Designing a minibinder for a HIRAN domain-containing protein

The target, a HIRAN domain-containing protein from Erythrobacteraceae (possibly just one domain of it): MLSALFRPLLGARNRAVRDAFAGNCKAIFLHGQGEFAVTVAGVARHQAAIRESVPASVDAGQPFACLAELVLDQGNGCSVAIGARVIGYCPAYLATRYREWLHEWRLEGAQVRCRAIIHTTANRSGEETLFAVKLDIEQPFKLTTIKPGA

The starting design, a 68-residue minibinder: MIIEIPPDMPFSEAIFDFLEELKKIPDYDFTLTGPQPGSSPDTLVLTLKEKRGGESRTYTVEFRKKRR

Folding the sequences together gives this model.
Amino acid sequence: MLSALFRPLLGARNRAVRDAFAGNCKAIFLHGQGEFAVTVAGVARHQAAIRESVPASVDAGQPFACLAELVLDQGNGCSVAIGARVIGYCPAYLATRYREWLHEWRLEGAQVRCRAIIHTTANRSGEETLFAVKLDIEQPFKLTTIKPGA
Amino acid sequence: MIIEIPPDMPFSEAIFDFLEELKKIPDYDFTLTGPQPGSSPDTLVLTLKEKRGGESRTYTVEFRKKRR
């Protein structure tokens, strides 16, 4: 469940992730199998916001595990936020499924979160580091608990 | 399992409260799926899966709004 990709981060960075979500104690969480198969769209336009949300270790090529929030747009889209900053968007097919799922579950207006991972490509161009964001969301959608720390 | 809730309580709050209680139980992974057939505007029927090691169990959880 929390795969080897997340093991080094559970102890070191959980405080920062908790602080980013401290004002939202009524969040519910989507279950994921640790595959991180959902690619966040539109991240190219949000690189500065992503930079402000990650520790320096991501620049060293080390992935950063965090929590993302799914926020329905007024249209048909769904924004992805990390640390209260929009950093991209769900793919269109996922946004459609998510909106339908919220309706079926009577969860409109709920604060819904999932696990996310931020990683970089190798910086060989001399330009800014490029971030990619992936989400760990199992489909069909399921809710899960996040266990308190030991 | 039937969980009666106040008629004015949104199902989202009831689900959140239920998940918070489940978080208190150590050593189990919980997931909720659904809704099952039989749900209605006043009733939401879900499936709870609890897993510990290689063992799992499922339960039907029905959130039911009280009649007022």
């Amino acid at each position: 469940m929390l795969s080897a990709l997340f093991r080094p981060l559970l102890g070191a960075r959980n405080r920062a992730v908790r602080d980013a979500f401290a004002g939202n104690c009524k969040a519910i969480f989507l279950h994921g199998q640790g595959e991180f198969a959902v690619t966040v769209a539109g991240v190219a336009r949000h690189q500065a916001a992503i930079r402000e949300s990650v520790p320096a270790s991501v620049d060293a090529g080390q992935p950063f595990a965090c929590l993302a929030e799914l926020v329905l747009d007024q249209g048909n889209g769904c924004s992805v936020a990390i640390g209260a900053r929009v950093i991209g968007y769900c793919p269109a097919y996922l946004a459609t499924r998510y909106r339908e799922w919220l309706h079926e579950w009577r969860l409109e207006g709920a604060q819904v979160r999932c696990r996310a991972i931020i990683h970089t490509t190798a910086n060989r161009s001399g330009e800014e580091t490029l971030f990619a964001v992936k989400l760990d969301i199992e489909q069909p959608f399921k809710l899960t608990t996040i266990k308190p720390g030991a | 399992m039937i969980i009666e809730i106040p008629p004015d309580m949104p199902f989202s709050e009831a689900i959140f409260d239920f998940l918070e209680e489940l978080k208190k139980i150590p050593d189990y992974d919980f997931t909720l799926t659904g809704p099952q057939p039989g749900s209605s505007p006043d009733t939401l029927v879900l499936t709870l899966k609890e897993k510990r090691g290689g063992e799992s169990r499922t339960y039907t959880v029905e959130f039911r709004k009280k009649r007022r």

The site brings together three stretches of the target: Cys25 to His31, Glu104 to Leu107, and Lys142 to Lys147. The binder's first helix lies against parts of all three. Its second strand runs beside the last stretch, forming backbone hydrogen bonds, while the following loop and third strand meet the area around target Trp105 and Arg106.

All structures and binding outcomes here are computed, not measured.

Variant 1. Binder Phe11, in the first helix, rests against target Arg106. What comes of changing phenylalanine 11 to valine? Prediction: The variant ranks about level with the starting design, which remains the running best. Valine still reaches Arg106, suggesting that this contact does not require a ring. Elsewhere, binder Asp29 meets target Ile146, and binder Pro35 leaves target Trp105.

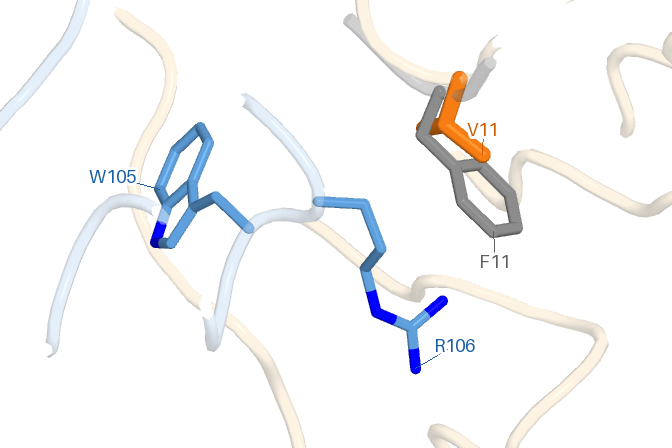
Phenylalanine 11 to valine near target Trp105 and Arg106, with the old side chain gray, the new one orange and target residues blue. Here and below, any dashes link polar atoms that lie close in one sampled model; the description keeps to bonds found in a majority of the models.

Variant 2. On the second strand, binder Thr33 touches target Lys142. How does threonine 33 to serine fare? Prediction: The swap is expected to help, and it enters the running best. Serine keeps the Lys142 contact, so the contacts do not explain the gain. Shedding a methyl group may let the strand settle more easily.

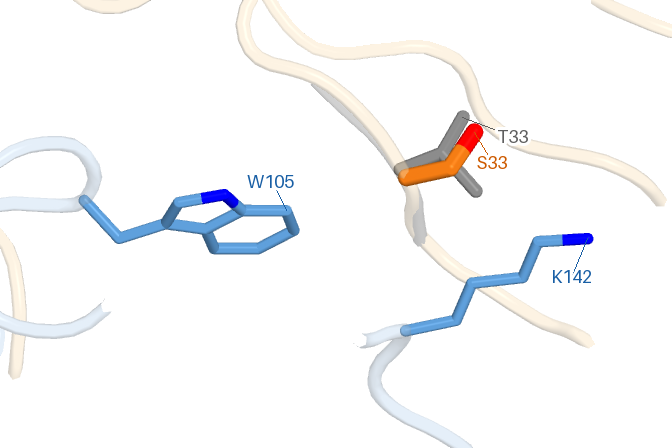
Threonine 33 to serine, with target Trp105 and Lys142.

Variant 3. Binder Leu32, on the same strand, lies against target Trp105 and shares a backbone hydrogen bond with target Leu143. What about leucine 32 to isoleucine? Prediction: It ranks lower, and leucine stays. Isoleucine keeps both interactions, but binder Leu19 loses target Thr145 and binder Leu44 loses Trp105. Branching nearer the backbone probably disturbs the surrounding packing.

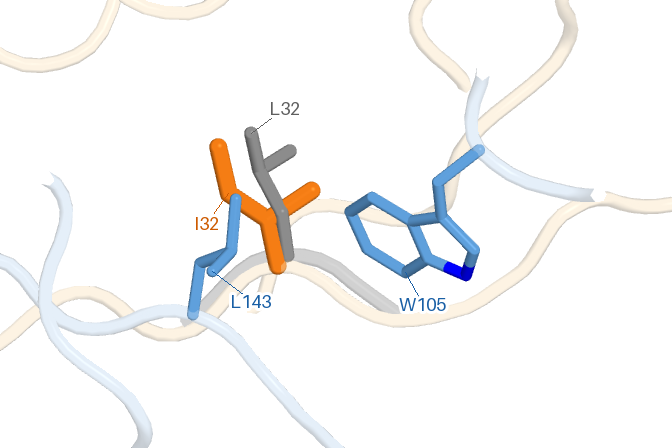
Leucine 32 to isoleucine, with target Trp105 and Leu143.

Variant 4. Binder Ile15, in the first helix, only grazes target Trp105, Leu107 and Leu143. What does isoleucine 15 to valine do? Prediction: This swap is expected to hurt and is dropped. Valine makes steadier contact with Leu107, which does not account for the decline. The smaller side chain may leave a gap beneath the helix.

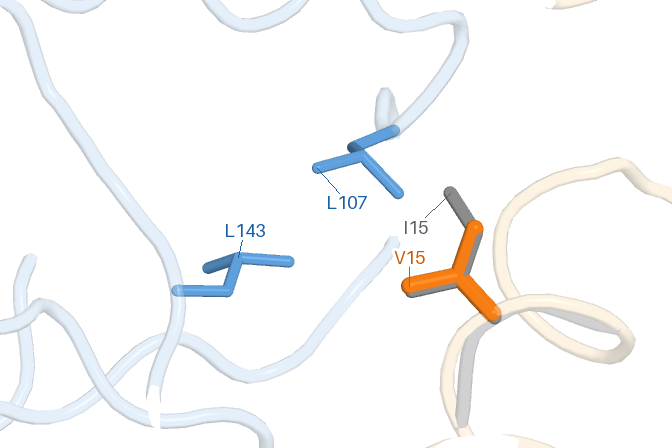
Isoleucine 15 to valine, with target Leu107 and Leu143.

Variant 5. With binder Leu32 against target Trp105 and bonded to the backbone of target Leu143, what follows from leucine 32 to arginine? Prediction: The variant ranks far lower and is discarded. It cannot be placed reliably on the target, so its contacts are unknown. A long, charged side chain is probably a poor match for the nonpolar surface beside Trp105.

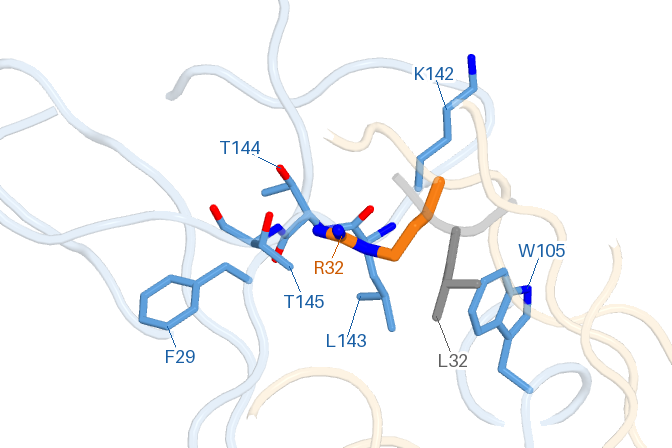
Leucine 32 to arginine, overlaid on the earlier pose near target Phe29, Trp105 and Lys142 to Thr145.

Variant 6. Binder Phe30 touches target Thr145, and its backbone hydrogen-bonds to target Thr144 and Thr145. Binder Leu32 and third-strand Leu46 both contact target Trp105. How do phenylalanine 30 to tryptophan, leucine 32 to isoleucine and leucine 46 to methionine fare together? Prediction: They rank lower, and none is kept. The side chains retain their partners, but position 30 stops hydrogen-bonding to Thr145. In the binder's helix, Ile15 gains target Trp105 and Leu107, while Ser12 loses Leu107 and Leu19 loses Thr145. Ile32 ranks lower alone and may contribute, but the other swaps cannot be judged separately.

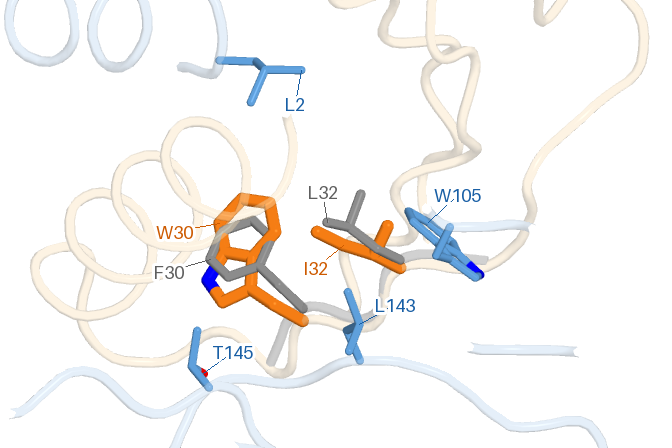
Phenylalanine 30 to tryptophan and leucine 32 to isoleucine, with target Leu2, Trp105, Leu143 and Thr145.

Variant 7. From the first helix, binder Lys23 leans on target Thr145. What happens when lysine 23 to aspartate reverses its charge? Prediction: The swap is expected to hurt badly, and lysine stays. Aspartate touches Thr145 and forms a salt bridge with target Lys147, but the binder shifts and its Phe30 loses hydrogen bonding to Thr145. The new charge pair apparently cannot make up for disturbed strand pairing.

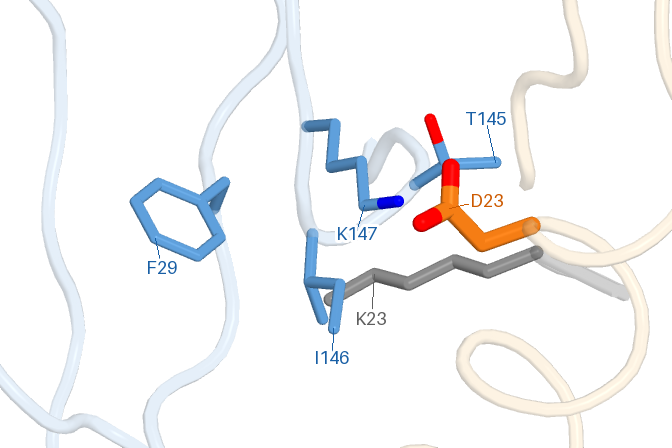
Lysine 23 to aspartate, with target Phe29, Thr145, Ile146 and Lys147.

Variant 8. Binder Ser12, in the helix, touches target Leu107; Thr31, on its second strand, touches target His31; and Ser39, in its loop, brushes target Arg106. What comes of serine 12 to alanine, threonine 31 to isoleucine and serine 39 to threonine? Prediction: The variant ranks higher, and all three swaps join the running best. Ala12 keeps Leu107, Ile31 reaches target Lys142 as well as His31, and Thr39 still only skims Arg106. Less polar side chains may suit the leucine and the lysine's hydrocarbon stem, though no swap can be credited alone.

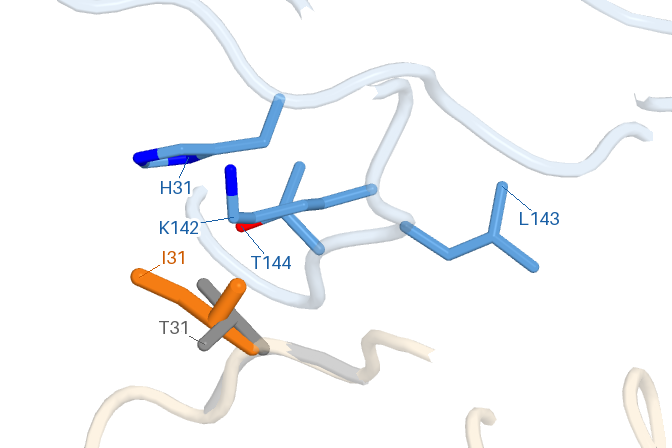
Threonine 31 to isoleucine, with target His31, Lys142, Leu143 and Thr144.

Variant 9. Binder Phe11 and Ala12 contact target Arg106 and Leu107 respectively, while Leu48, on the binder's third strand, has no lasting target contact. What about phenylalanine 11 to histidine, alanine 12 to lysine and leucine 48 to glutamine? Prediction: Together they are expected to hurt and are dropped. His11 and Lys12 keep the old partners, Lys12 hydrogen-bonds to the backbone of target Glu108, and Gln48 grazes target Leu2. Binder Leu22 gains target Thr145, and binder Asp42 forms a salt bridge with Arg106. However, binder Gly34 and Pro35 lose their hold on target Glu104 and Trp105, which may outweigh those additions.

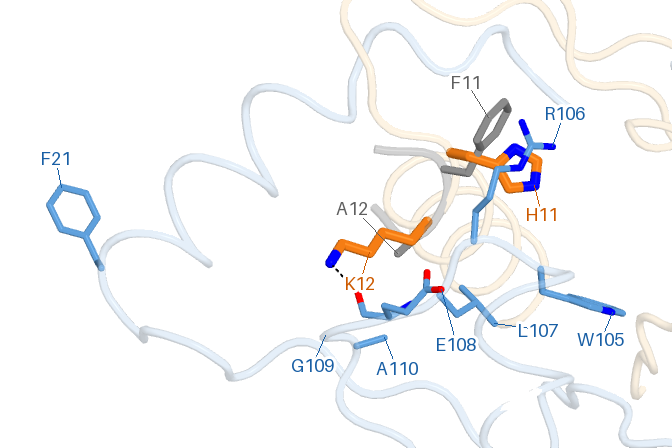
Alanine 12 to lysine and phenylalanine 11 to histidine, with target Phe21 and Trp105 to Ala110.

Variant 10. Binder Ser33 touches target Lys142, binder Leu44 meets target Trp105 from the third strand, and fourth-strand Tyr59 has no regular target partner. How do serine 33 to threonine, leucine 44 to methionine and tyrosine 59 to phenylalanine fare? Prediction: The set ranks lower, leaving the running best unchanged. Thr33 keeps Lys142, Met44 touches both Trp105 and target Arg106, and Phe59 stays off the interface. Undoing the swap from variant 2 is a plausible cause, though it is not isolated here.

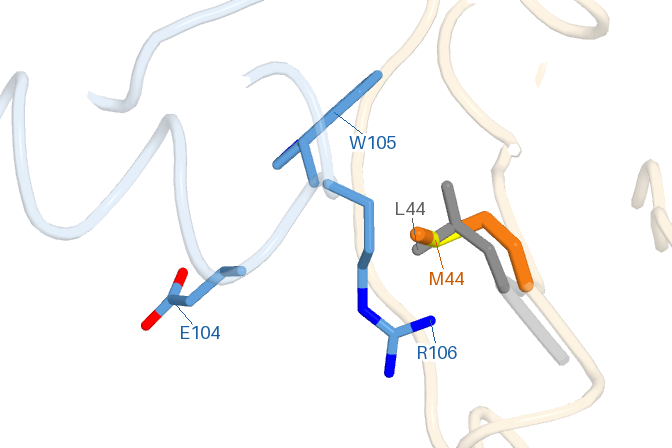
Leucine 44 to methionine, with target Glu104, Trp105 and Arg106.

Variant 11. Binder Met1, on the first strand, and Glu21, in the helix, make no consistent target contact, whereas the backbone of loop residue Gly34 hydrogen-bonds to target Trp105. What follows from methionine 1 to lysine, glutamate 21 to leucine and glycine 34 to aspartate? Prediction: The variant ranks far lower and is set aside. Lys1 meets target Phe6 and Leu21 meets target Leu9, but Asp34 loses the hydrogen bond and hardly reaches Trp105. Glycine may permit a close approach that aspartate cannot, although the other swaps could share the blame.

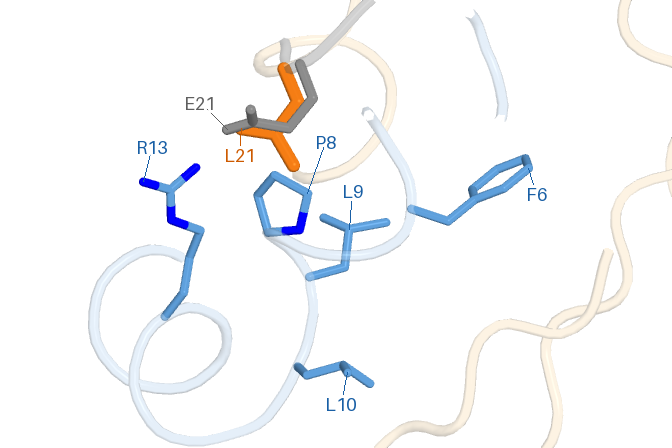
Glutamate 21 to leucine, with target Phe6, Pro8, Leu9, Leu10 and Arg13.

Variant 12. Binder Asp17 sits in the helix without a stable target contact. What does aspartate 17 to glycine do? Prediction: Little change is expected, and aspartate stays. Glycine lightly brushes target Leu9 and Val17, while binder Phe16 gains target Ala20 and binder Leu19 gains target Ile28. These contacts may add little, or be offset by glycine's tendency to loosen helices.

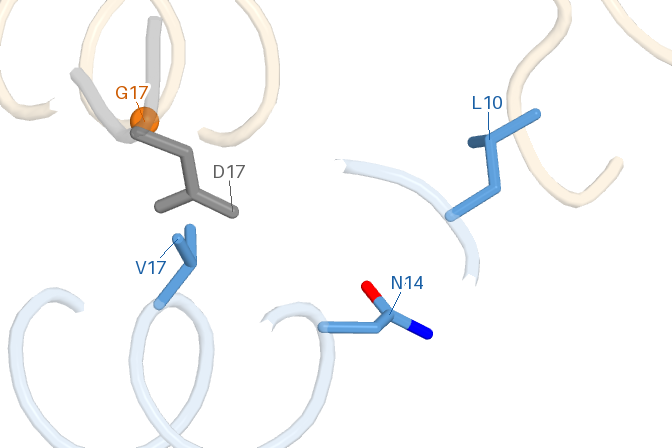
Aspartate 17 to glycine, with target Leu10, Asn14 and Val17.

Variant 13. Binder Phe30 lies against target Thr145, its backbone bonded to that residue and to target Thr144. How does phenylalanine 30 to methionine fare? Prediction: It is expected to hurt and is not kept. Methionine preserves the packing, the Thr144 bond and the backbone pairing, but another hydrogen bond to Thr145 disappears, and binder Leu44 loses target Trp105. The phenyl ring may brace the strand better than flexible methionine or the bulkier tryptophan of variant 6.

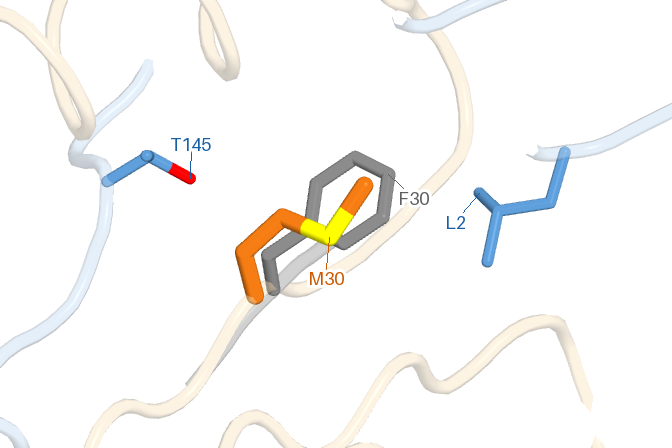
Phenylalanine 30 to methionine, with target Leu2 and Thr145.

Variant 14. Binder Ser56, on the fourth strand, has no persistent target contact. What about serine 56 to isoleucine? Prediction: The ranking hardly moves, and serine stays. Isoleucine finds no partner either, probably because the position is too far from the target.

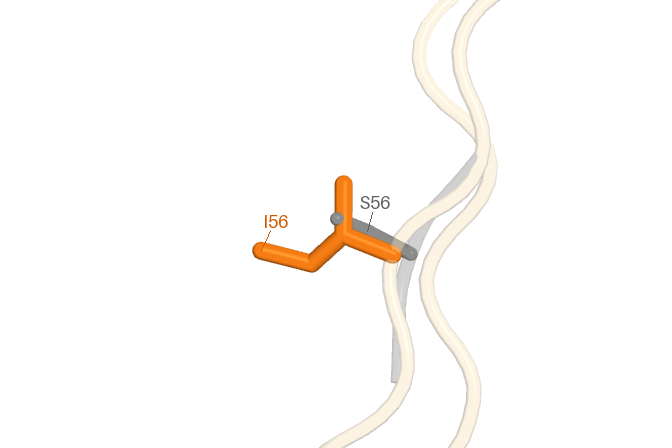
Serine 56 to isoleucine, with no target residue near enough to show.

Variant 15. Binder Leu44 and Leu46 both rest on target Trp105, while Lys24, in the binder's helix, lacks a steady partner. What comes of lysine 24 to arginine, leucine 44 to aspartate and leucine 46 to phenylalanine? Prediction: The combination is expected to hurt greatly and is discarded. Arg24 remains off the interface and Phe46 keeps Trp105, while Asp44 trades Trp105 for a salt bridge with target Arg106. Putting a charge in this nonpolar cluster is a likely cost, though crowding by Phe46 could also matter.

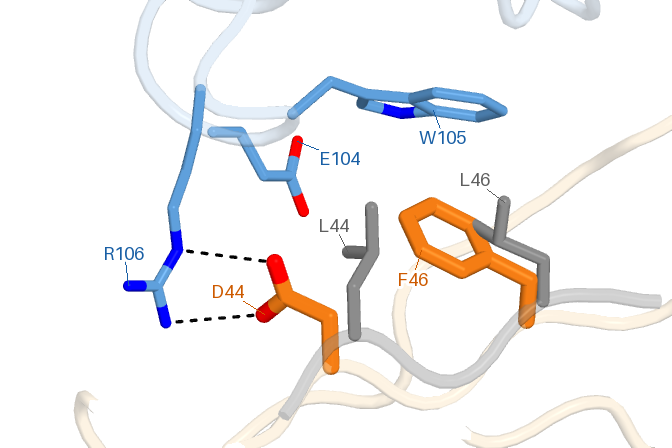
Leucine 44 to aspartate and leucine 46 to phenylalanine, with target Glu104, Trp105 and Arg106.

Variant 16. In the binder's loop, the backbone of Ser40 hydrogen-bonds to target Arg106. What does serine 40 to threonine do? Prediction: It ranks about the same, and the running best stands. The binder shifts but the bond survives, presumably because it depends little on the side chain.

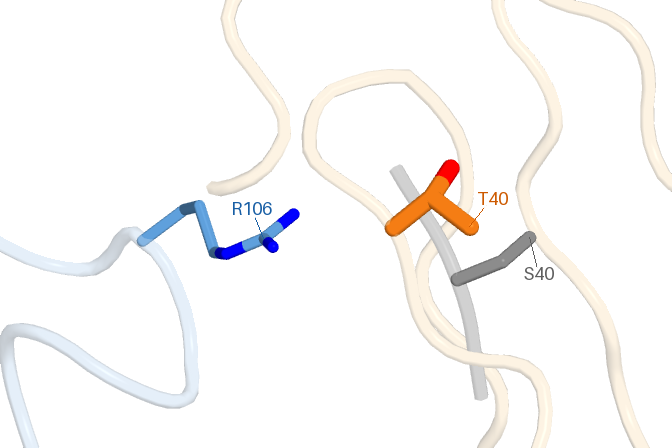
Serine 40 to threonine, with target Arg106.

Variant 17. Binder Arg67, in a loop near the chain's end, makes no sustained target contact. How does arginine 67 to proline fare? Prediction: The swap is expected to be neutral and is not adopted. Proline also stays clear of the target, and the tail can probably accommodate its rigid backbone.

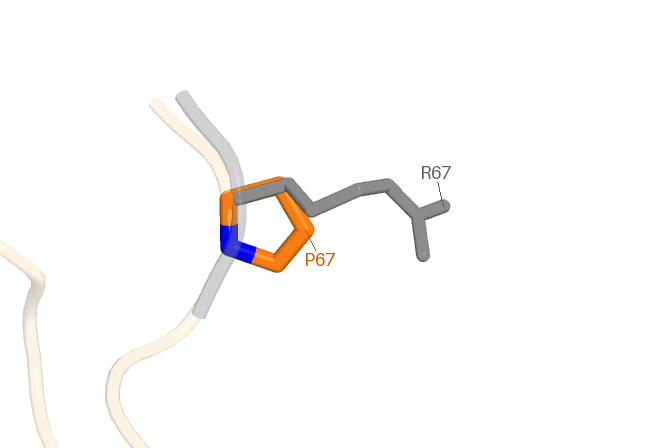
Arginine 67 to proline, with no target residue close enough to draw.

The best design overall is variant 8, which ranks far higher than the start. It carries serine 12 to alanine, threonine 31 to isoleucine, threonine 33 to serine and serine 39 to threonine.

Its sequence: MIIEIPPDMPFAEAIFDFLEELKKIPDYDFILSGPQPGTSPDTLVLTLKEKRGGESRTYTVEFRKKRR

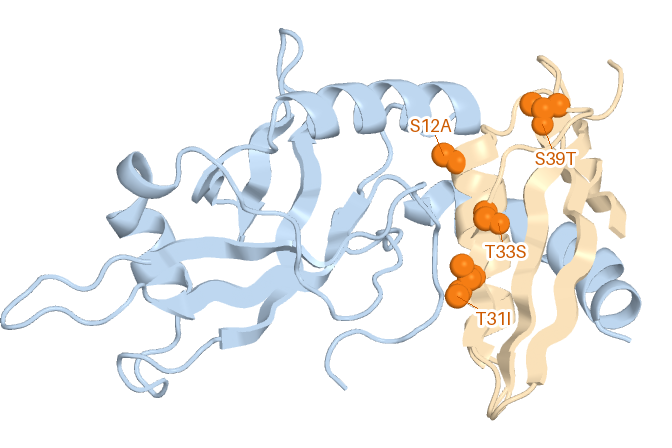
The whole final complex, with the target pale blue, the binder pale orange and side chains that differ from the start as orange spheres.

What does this target want from a binder? In the confidently modelled final interface, the binder's second strand pairs with target Leu143 and Thr145, and binder Leu32, Leu44 and Leu46 gather around target Trp105. The predictions favor phenylalanine at 30, leucine at 32 and serine over threonine at 33. They also favor Ala12, Ile31 and Thr39 as a set. On the binder's helix they favor keeping Ile15 and Lys23, while position 11 accepts valine. Binder Phe16 and Leu19 supply further nonpolar contacts, but no variant tests them.

The predictions disfavor charge or a branch near the backbone at binder position 32, and aspartate at 23. Less directly, combined swaps argue for keeping Gly34 and a nonpolar residue at 44. Single swaps away from the site make little difference. Every variant that gains a salt bridge also loses part of the strand pairing or the hold on Trp105 and ranks lower, so the predictions favor protecting those features over adding charge pairs.